# Reading the interface between a minibinder and a Pedobacter sugar transporter

The starting design was a minibinder of 82 residues, folded into five helices and set against a sugar transporter from Pedobacter. The target sequence may represent just one domain of that protein.

Target sequence: MKKTALVFVFMFFNYIAFAQLEKPITWSYQATRVNKTEAILYLKAKLDRNWHVYAQNIKSDAMRMRFTFSPSKDFILVGKTEEPQPIKKYDKTVKLDLAYFEKEVVFKQRIKLNKASTIVKTKVEFMVCNDKQCLPSDEIMLSILVK

Starting design: SPFEELEKLFREQGASIEEIAEILEANGLFMGFEGLDLIAKFAKETGEKEKLRDILKKVAERNPKNGLLIAHYESLDKELSQ

A model of the two together, with the target as the first chain:
């Protein structure tokens, strides 16, 4: 048992360590002013081949994407962070209808400005998987200049 | 498949659900779908879903960033609470 289990464990350990060092998702952003008091924030995720990120509106708080904007006197959020139509699929491992994005996805957040320019900060919580495994849930902070 | 070989080993050794969970956690195999599916298969076959739920609760508490494991635990807990 132990010798056979050790060989099998060594193979899986190396596979897991490699996957944990990869960053299969890259974030970028842009802000576009609509008029003197309104802007749209574009938040883009680009995913490596065979990786996906879970959408905001799924029935798993542990897996879903979440945007948390830092409070500021400089702007007011208008509506929810919008997402395009996700890919929907039943997942037998978690027994839930899940929704996710592949390749790239652009999220949109409308704001109303109380100043001519400002920096909007948002935390993005997310989880990515491929067909076999997931990375640990992760988060990033985006600082978005609106001018 | 490496998971087919692992399953065969667990059966040959008569591994308990506790031993299976211990080995899968120690080797990072709860980061993947196949590891979670494997232990769920054993628990179903032995009628030990409640024991598995209790084990996975503790594993999830030790691995708070493993969203797949947490979601699997929550699904099992909901199933058993109905």

All structures and binding outcomes here were predicted by a computer model, and none was measured in an experiment.

The binder's M31, F33 and K65 lay along the target loop running from N130 to S137, making backbone hydrogen bonds with it. Binder helices 3 and 5 gathered around target T93, V94 and K95, with helix 5 also reaching target A62 and M63. Helices 1 and 2 leaned against the target's hydrophobic N-terminal stretch. Each step changed the best design so far and was compared with it.

## The helices facing target A62 and T93

The first step combined Q13F in binder helix 1 with G67L in helix 5. On this prediction, the pair would make binding far weaker. Binder Q13 had only grazed target M1, while G67 sat close to target A62, M63, M127 and S137. Leucine may have needed more room than glycine left, but the variant could not be placed reliably on the target, so the cause stayed uncertain.

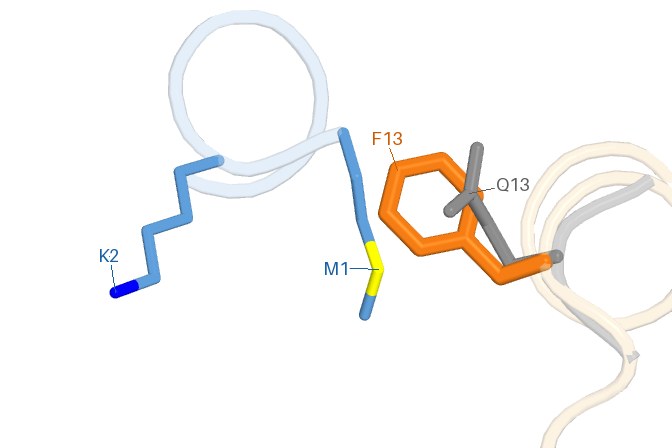
Binder Q13F, overlaid on the earlier pose near target M1 and K2, with the old side chain gray, the new one orange and target residues blue. Only one of the repeated predictions is pictured each time, with dashes for its possible hydrogen bonds; some don't hold up in repeat predictions, and the text doesn't count them.

Carrying F33Q and L36N, both in helix 3, the binder was predicted to be greatly impaired in binding. Its F33 had nestled against target T93, C129, D131, K132 and C134, with a backbone hydrogen bond to K132. Glutamine exchanged all this for a hydrogen bond to target D91, and asparagine kept little of leucine's contact with target T93. Binder helix 1 lost contacts too. Polar groups seemed a poor replacement for this hydrophobic packing.

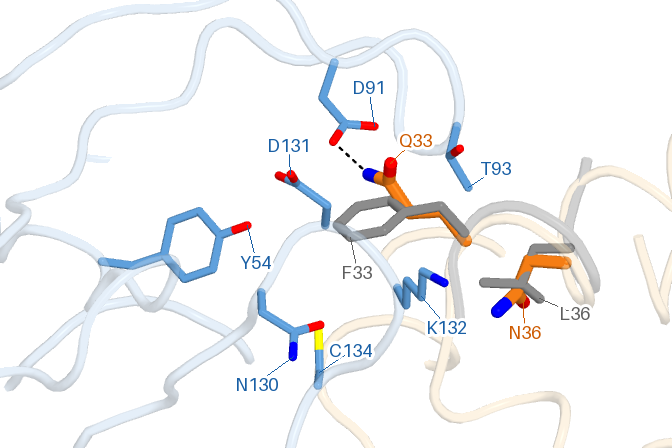
Binder F33Q and L36N among target D91, T93, K132 and C134.

The variant with L36P in helix 3 and I70E in helix 5 lost a great deal of predicted affinity. Binder L36 had rested on target T93 and I70 on target A62, and no dependable binding arrangement emerged without them. Proline can disrupt a helix, and glutamate is costly to bury against a nonpolar surface, so either could have been responsible.

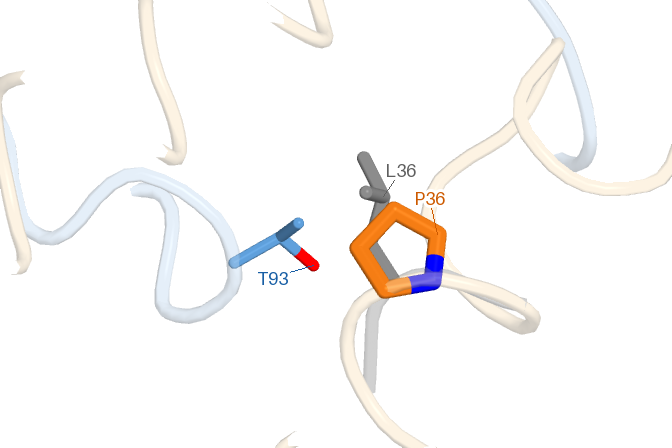
Binder L36P beside target T93, with the variant laid onto the earlier pose.

## Beside target P136 and V94

Next came M31Y in a binder loop and S75T in helix 5. Set against the starting design, this variant was predicted to bind better, and both substitutions were carried forward. Tyrosine preserved the backbone hydrogen bond to target C134 and the contact with P136, though methionine's contact with L135 was absent in this model. Threonine retained serine's hydrogen bond to the backbone of target V94 and also reached L96, plausibly through its extra methyl group. Binder D37 gained packing against target T93 as well. The gain could not be assigned to either substitution alone.

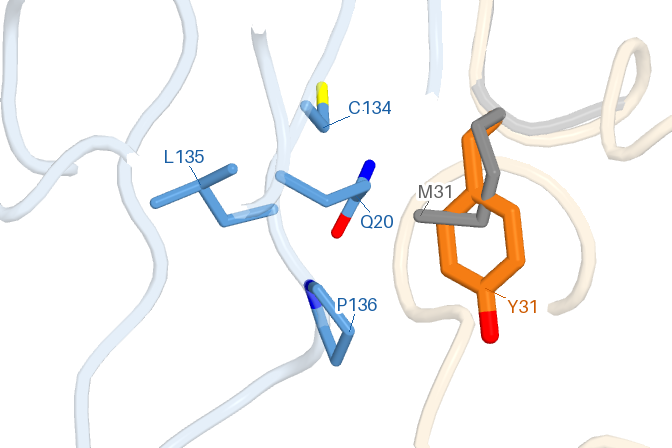
Binder M31Y next to target Q20, C134, L135 and P136.

P2I in helix 1, together with T75Y, would make binding much weaker, according to the model. Binder residue 2 moved from target F8 and F12 to F13. Tyrosine lay against target V94 and K95, giving up threonine's hydrogen bond and its contact with target L96. The whole binder shifted and lost packing at target A5 and T93, perhaps to accommodate the large ring.

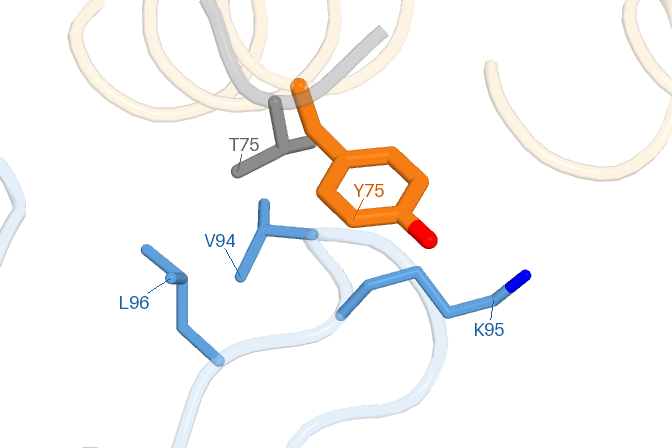
Binder T75Y alongside target V94, K95 and L96.

## The target's N-terminal helix

With N27S in helix 2 and E74L in helix 5, the binder's computed binding was severely impaired. Binder N27 had touched target V9, whereas E74 had no consistent partner on the target. The model found no trustworthy placement for the variant, and those sparse earlier contacts did not explain so large a drop.

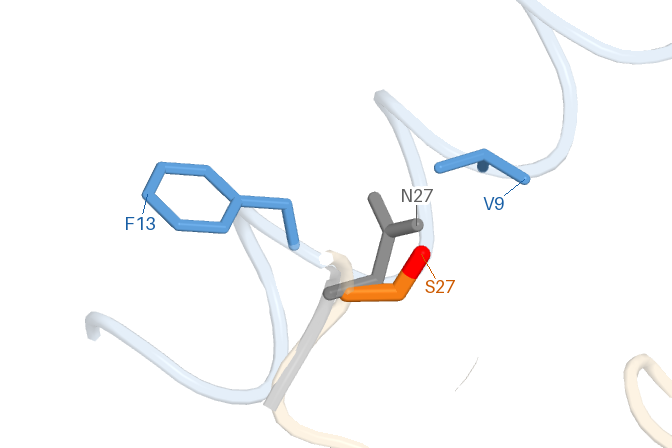
Binder N27S near target V9 and F13, superimposed on the earlier pose.

The N27T and K44E variant gained predicted affinity and became the best design so far. Threonine kept the contact with target V9 and added target F13, a nonpolar patch that its methyl group may have suited. Binder residue 44, in helix 3, made no lasting target contact before or after, although its reversed charge could have contributed indirectly.

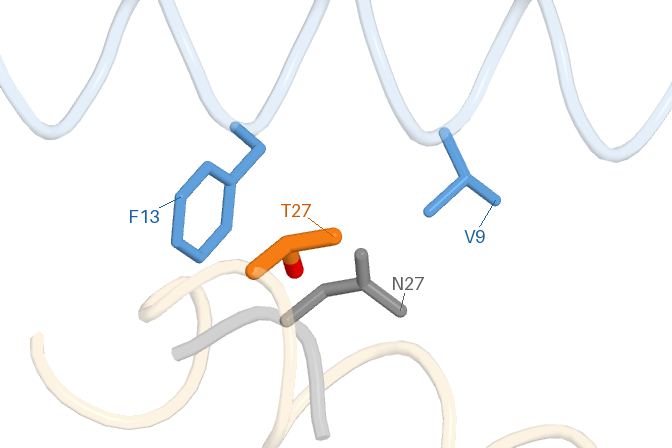
Binder N27T facing target V9 and F13.

## Between target T93 and C134

The following step paired the reversion T27N with F33K. Against the best design so far, its predicted binding was far inferior. Asparagine left target F13 for F10, hydrogen bonding to that residue's backbone. Lysine formed a salt bridge with target D91, still touched T93 and kept the backbone bond to K132, but lost the ring's packing along the target loop. The new polar contacts apparently did not make up for what was lost.

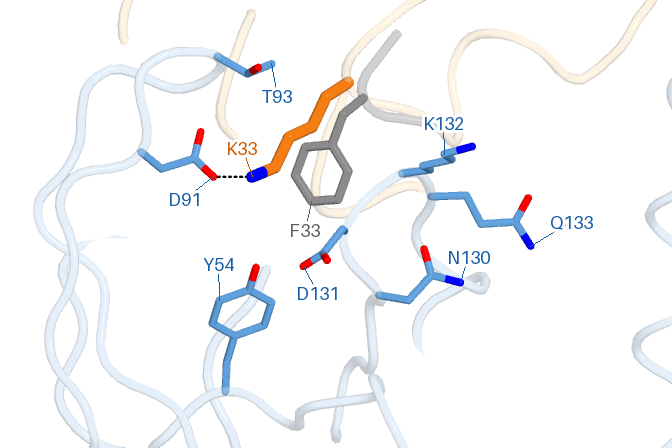
Binder F33K amid target Y54, D91, T93 and K132.

On the next prediction, F33N and D37Y in helix 3 would weaken binding sharply. Asparagine bonded to target D91 and stayed against T93, but let go of the loop around target K132. Binder D37 had hydrogen bonded to target T93, which tyrosine merely brushed, and binder L36 lost its hold there too. Either substitution could have loosened this helix's fit.

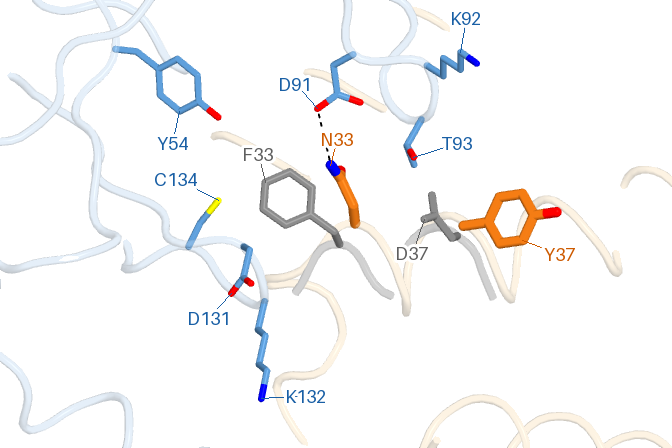
Binder F33N and D37Y near target D91, K92, T93 and K132.

## The patches at target M63 and V9

Carrying P2V and A71L, the binder was much poorer in predicted binding. Valine lost proline's contact with target F12. In helix 5, leucine kept alanine's contacts with target M63 and V94 and extended to S60, but binder F33 lost packing against target T93, K132 and Q133. The bulkier residue may have acted as a wedge.

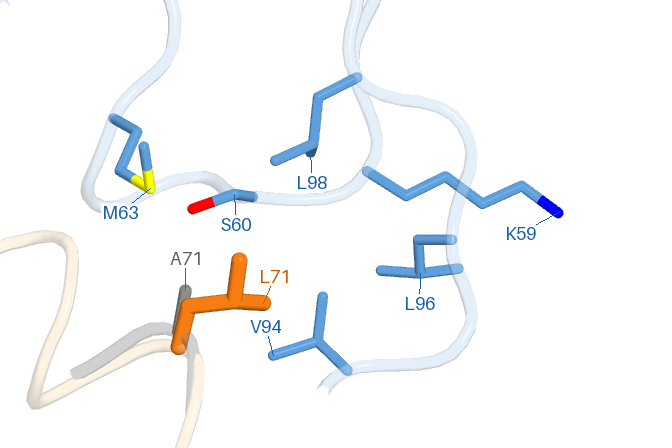
Binder A71L among target S60, M63, V94 and L96.

The I23W and T75M variant kept about the same predicted affinity and was not carried forward. In helix 2, isoleucine had only skimmed target M1 and V9, while tryptophan spread across target L6, V9 and F10. Methionine held on to target V94 and L96 without threonine's hydrogen bond. A gain may have offset a loss, or neither change may have mattered much.

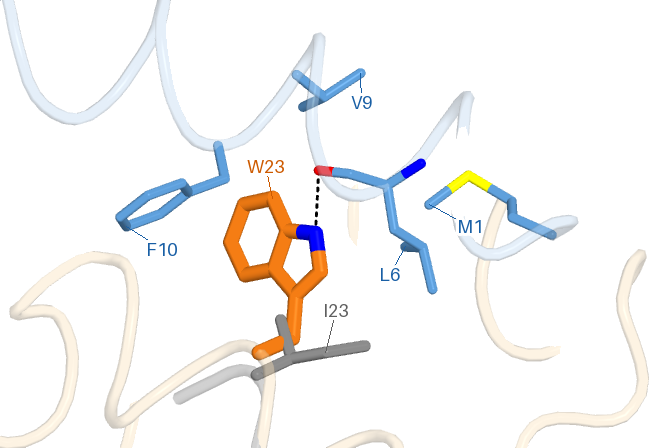
Binder I23W beside target M1, L6, V9 and F10.

## Across the central face

G28Y, in a binder loop, came with F33E. Compared with the best design so far, the variant's modelled binding was far worse. Binder G28 had made only glancing contact with target I16, whereas F33 had been well surrounded. No reliable complex was obtained. A negative charge near target D91 and D131 could have been unfavorable, as could losing a flexible glycine.

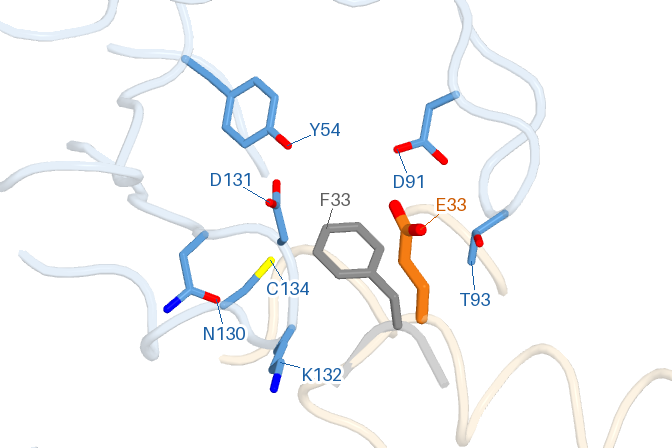
Binder F33E, placed on the earlier pose near target D91, T93, D131 and K132.

L9S in helix 1, combined with A71L, was predicted to make binding far weaker. Serine gave up leucine's contact with target F8. Binder L71 still met target M63 and V94, but binder F33, L36 and D37 all lost their packing on target T93. Both A71L variants had thus disturbed that site, which supported the wedge explanation without isolating it.

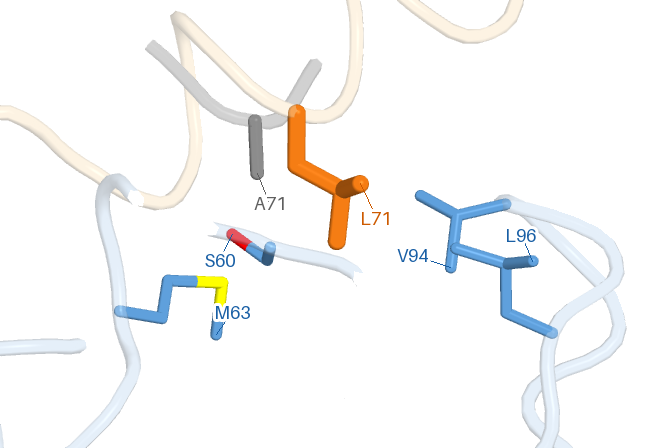
Binder A71L facing target S60, M63, V94 and L96.

## Along the target loop from N130 to S137

With Y31G and K49T, the binder was heavily impaired in computed binding. Glycine maintained the backbone hydrogen bond to target C134 but had no side chain to cover L135 and P136, both of which tyrosine touched in the best design so far. In helix 4, threonine removed a positive charge near target K95. Any relief from that repulsion seemed to be outweighed, perhaps by lost packing or a floppier binder loop.

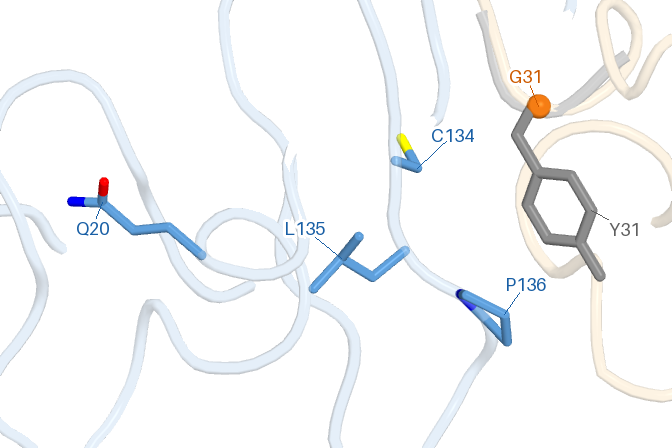
Binder Y31G by target Q20, C134, L135 and P136.

The A26M and F33L variant suffered a large loss of predicted affinity. In helix 2, methionine lightly touched target F10 and N14, where alanine had no steady partner. Leucine retained only target T93 from phenylalanine's contacts, losing even the backbone bond to target K132. Hydrophobicity alone therefore appeared insufficient at binder position 33.

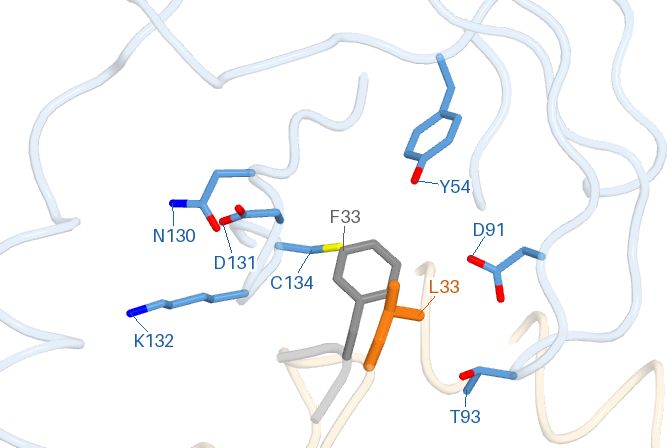
Binder F33L among target Y54, T93, K132 and C134.

G32F and F33Y changed neighboring binder residues. Set against the best design so far, this variant showed superior predicted binding, and both were kept. Phenylalanine settled against target Q133, which glycine had hardly reached. Tyrosine preserved packing on target T93, D131, K132 and C134, along with the backbone bond to K132, and added a hydrogen bond to target Y54. Keeping the ring while adding a hydroxyl plausibly helped, though its share could not be separated from that of binder F32.

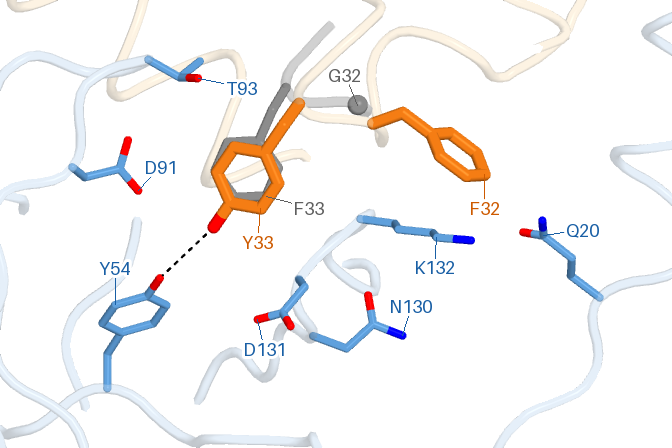
Binder G32F and F33Y near target Q20, Y54, T93 and K132.

According to the model, Y31S with D37V would make binding weaker. Serine kept the backbone bond to target C134 but left L135 and P136 uncovered. Valine could not reproduce aspartate's hydrogen bond to target T93 and scarcely met that residue. New contacts from binder F32 and H72 apparently did not compensate, and the pair was dropped.

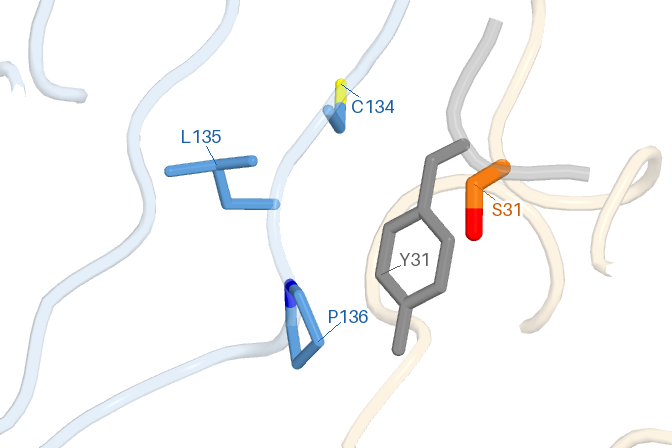
Binder Y31S beside target C134, L135 and P136.

## What this target wants from a binder

The best design overall carried N27T, M31Y, G32F, F33Y, K44E and S75T. It was predicted to bind far better than the starting design, with a confidently modelled interface.

Final design: SPFEELEKLFREQGASIEEIAEILEATGLFYFYEGLDLIAKFAEETGEKEKLRDILKKVAERNPKNGLLIAHYETLDKELSQ

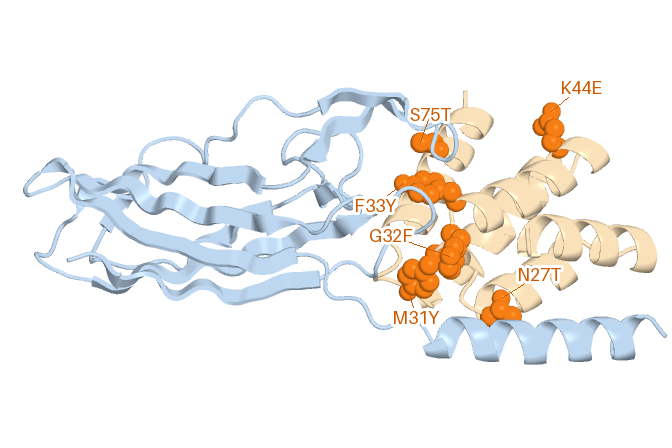
The final complex, with the target pale blue, the binder pale orange and side chains that differ from the start shown as orange spheres.

The predictions favored a binder that paired its backbone with the target loop at K132, C134 and S137 and covered that loop with aromatic side chains. The clearest preference was for a ring at binder position 33, where tyrosine could also reach target Y54. Every variant with glutamine, asparagine, lysine, glutamate or leucine there fared far worse. Nearby, the favored design placed Y31 over target L135 and P136 and F32 against target Q133.

Around target T93 and V94, the predictions favored keeping the binder's hydrophobic L36, hydrogen-bonding D37 and small A71. Compact threonines suited binder positions 27 and 75, although methionine at 75 was tolerated alongside I23W. Binder K65 on the target loop and the salt bridge from binder E79 to target K95 were present at both start and finish, but were never varied.

Because substitutions always came in pairs, each preference remained an inference. With that caution, the predictions argued against bulk at binder positions 67 and 71, tyrosine at 75, proline at 36, a negative charge at 70 and very small residues at 31. Above all, they argued against trading the aromatic packing at position 33 for a new hydrogen bond or salt bridge.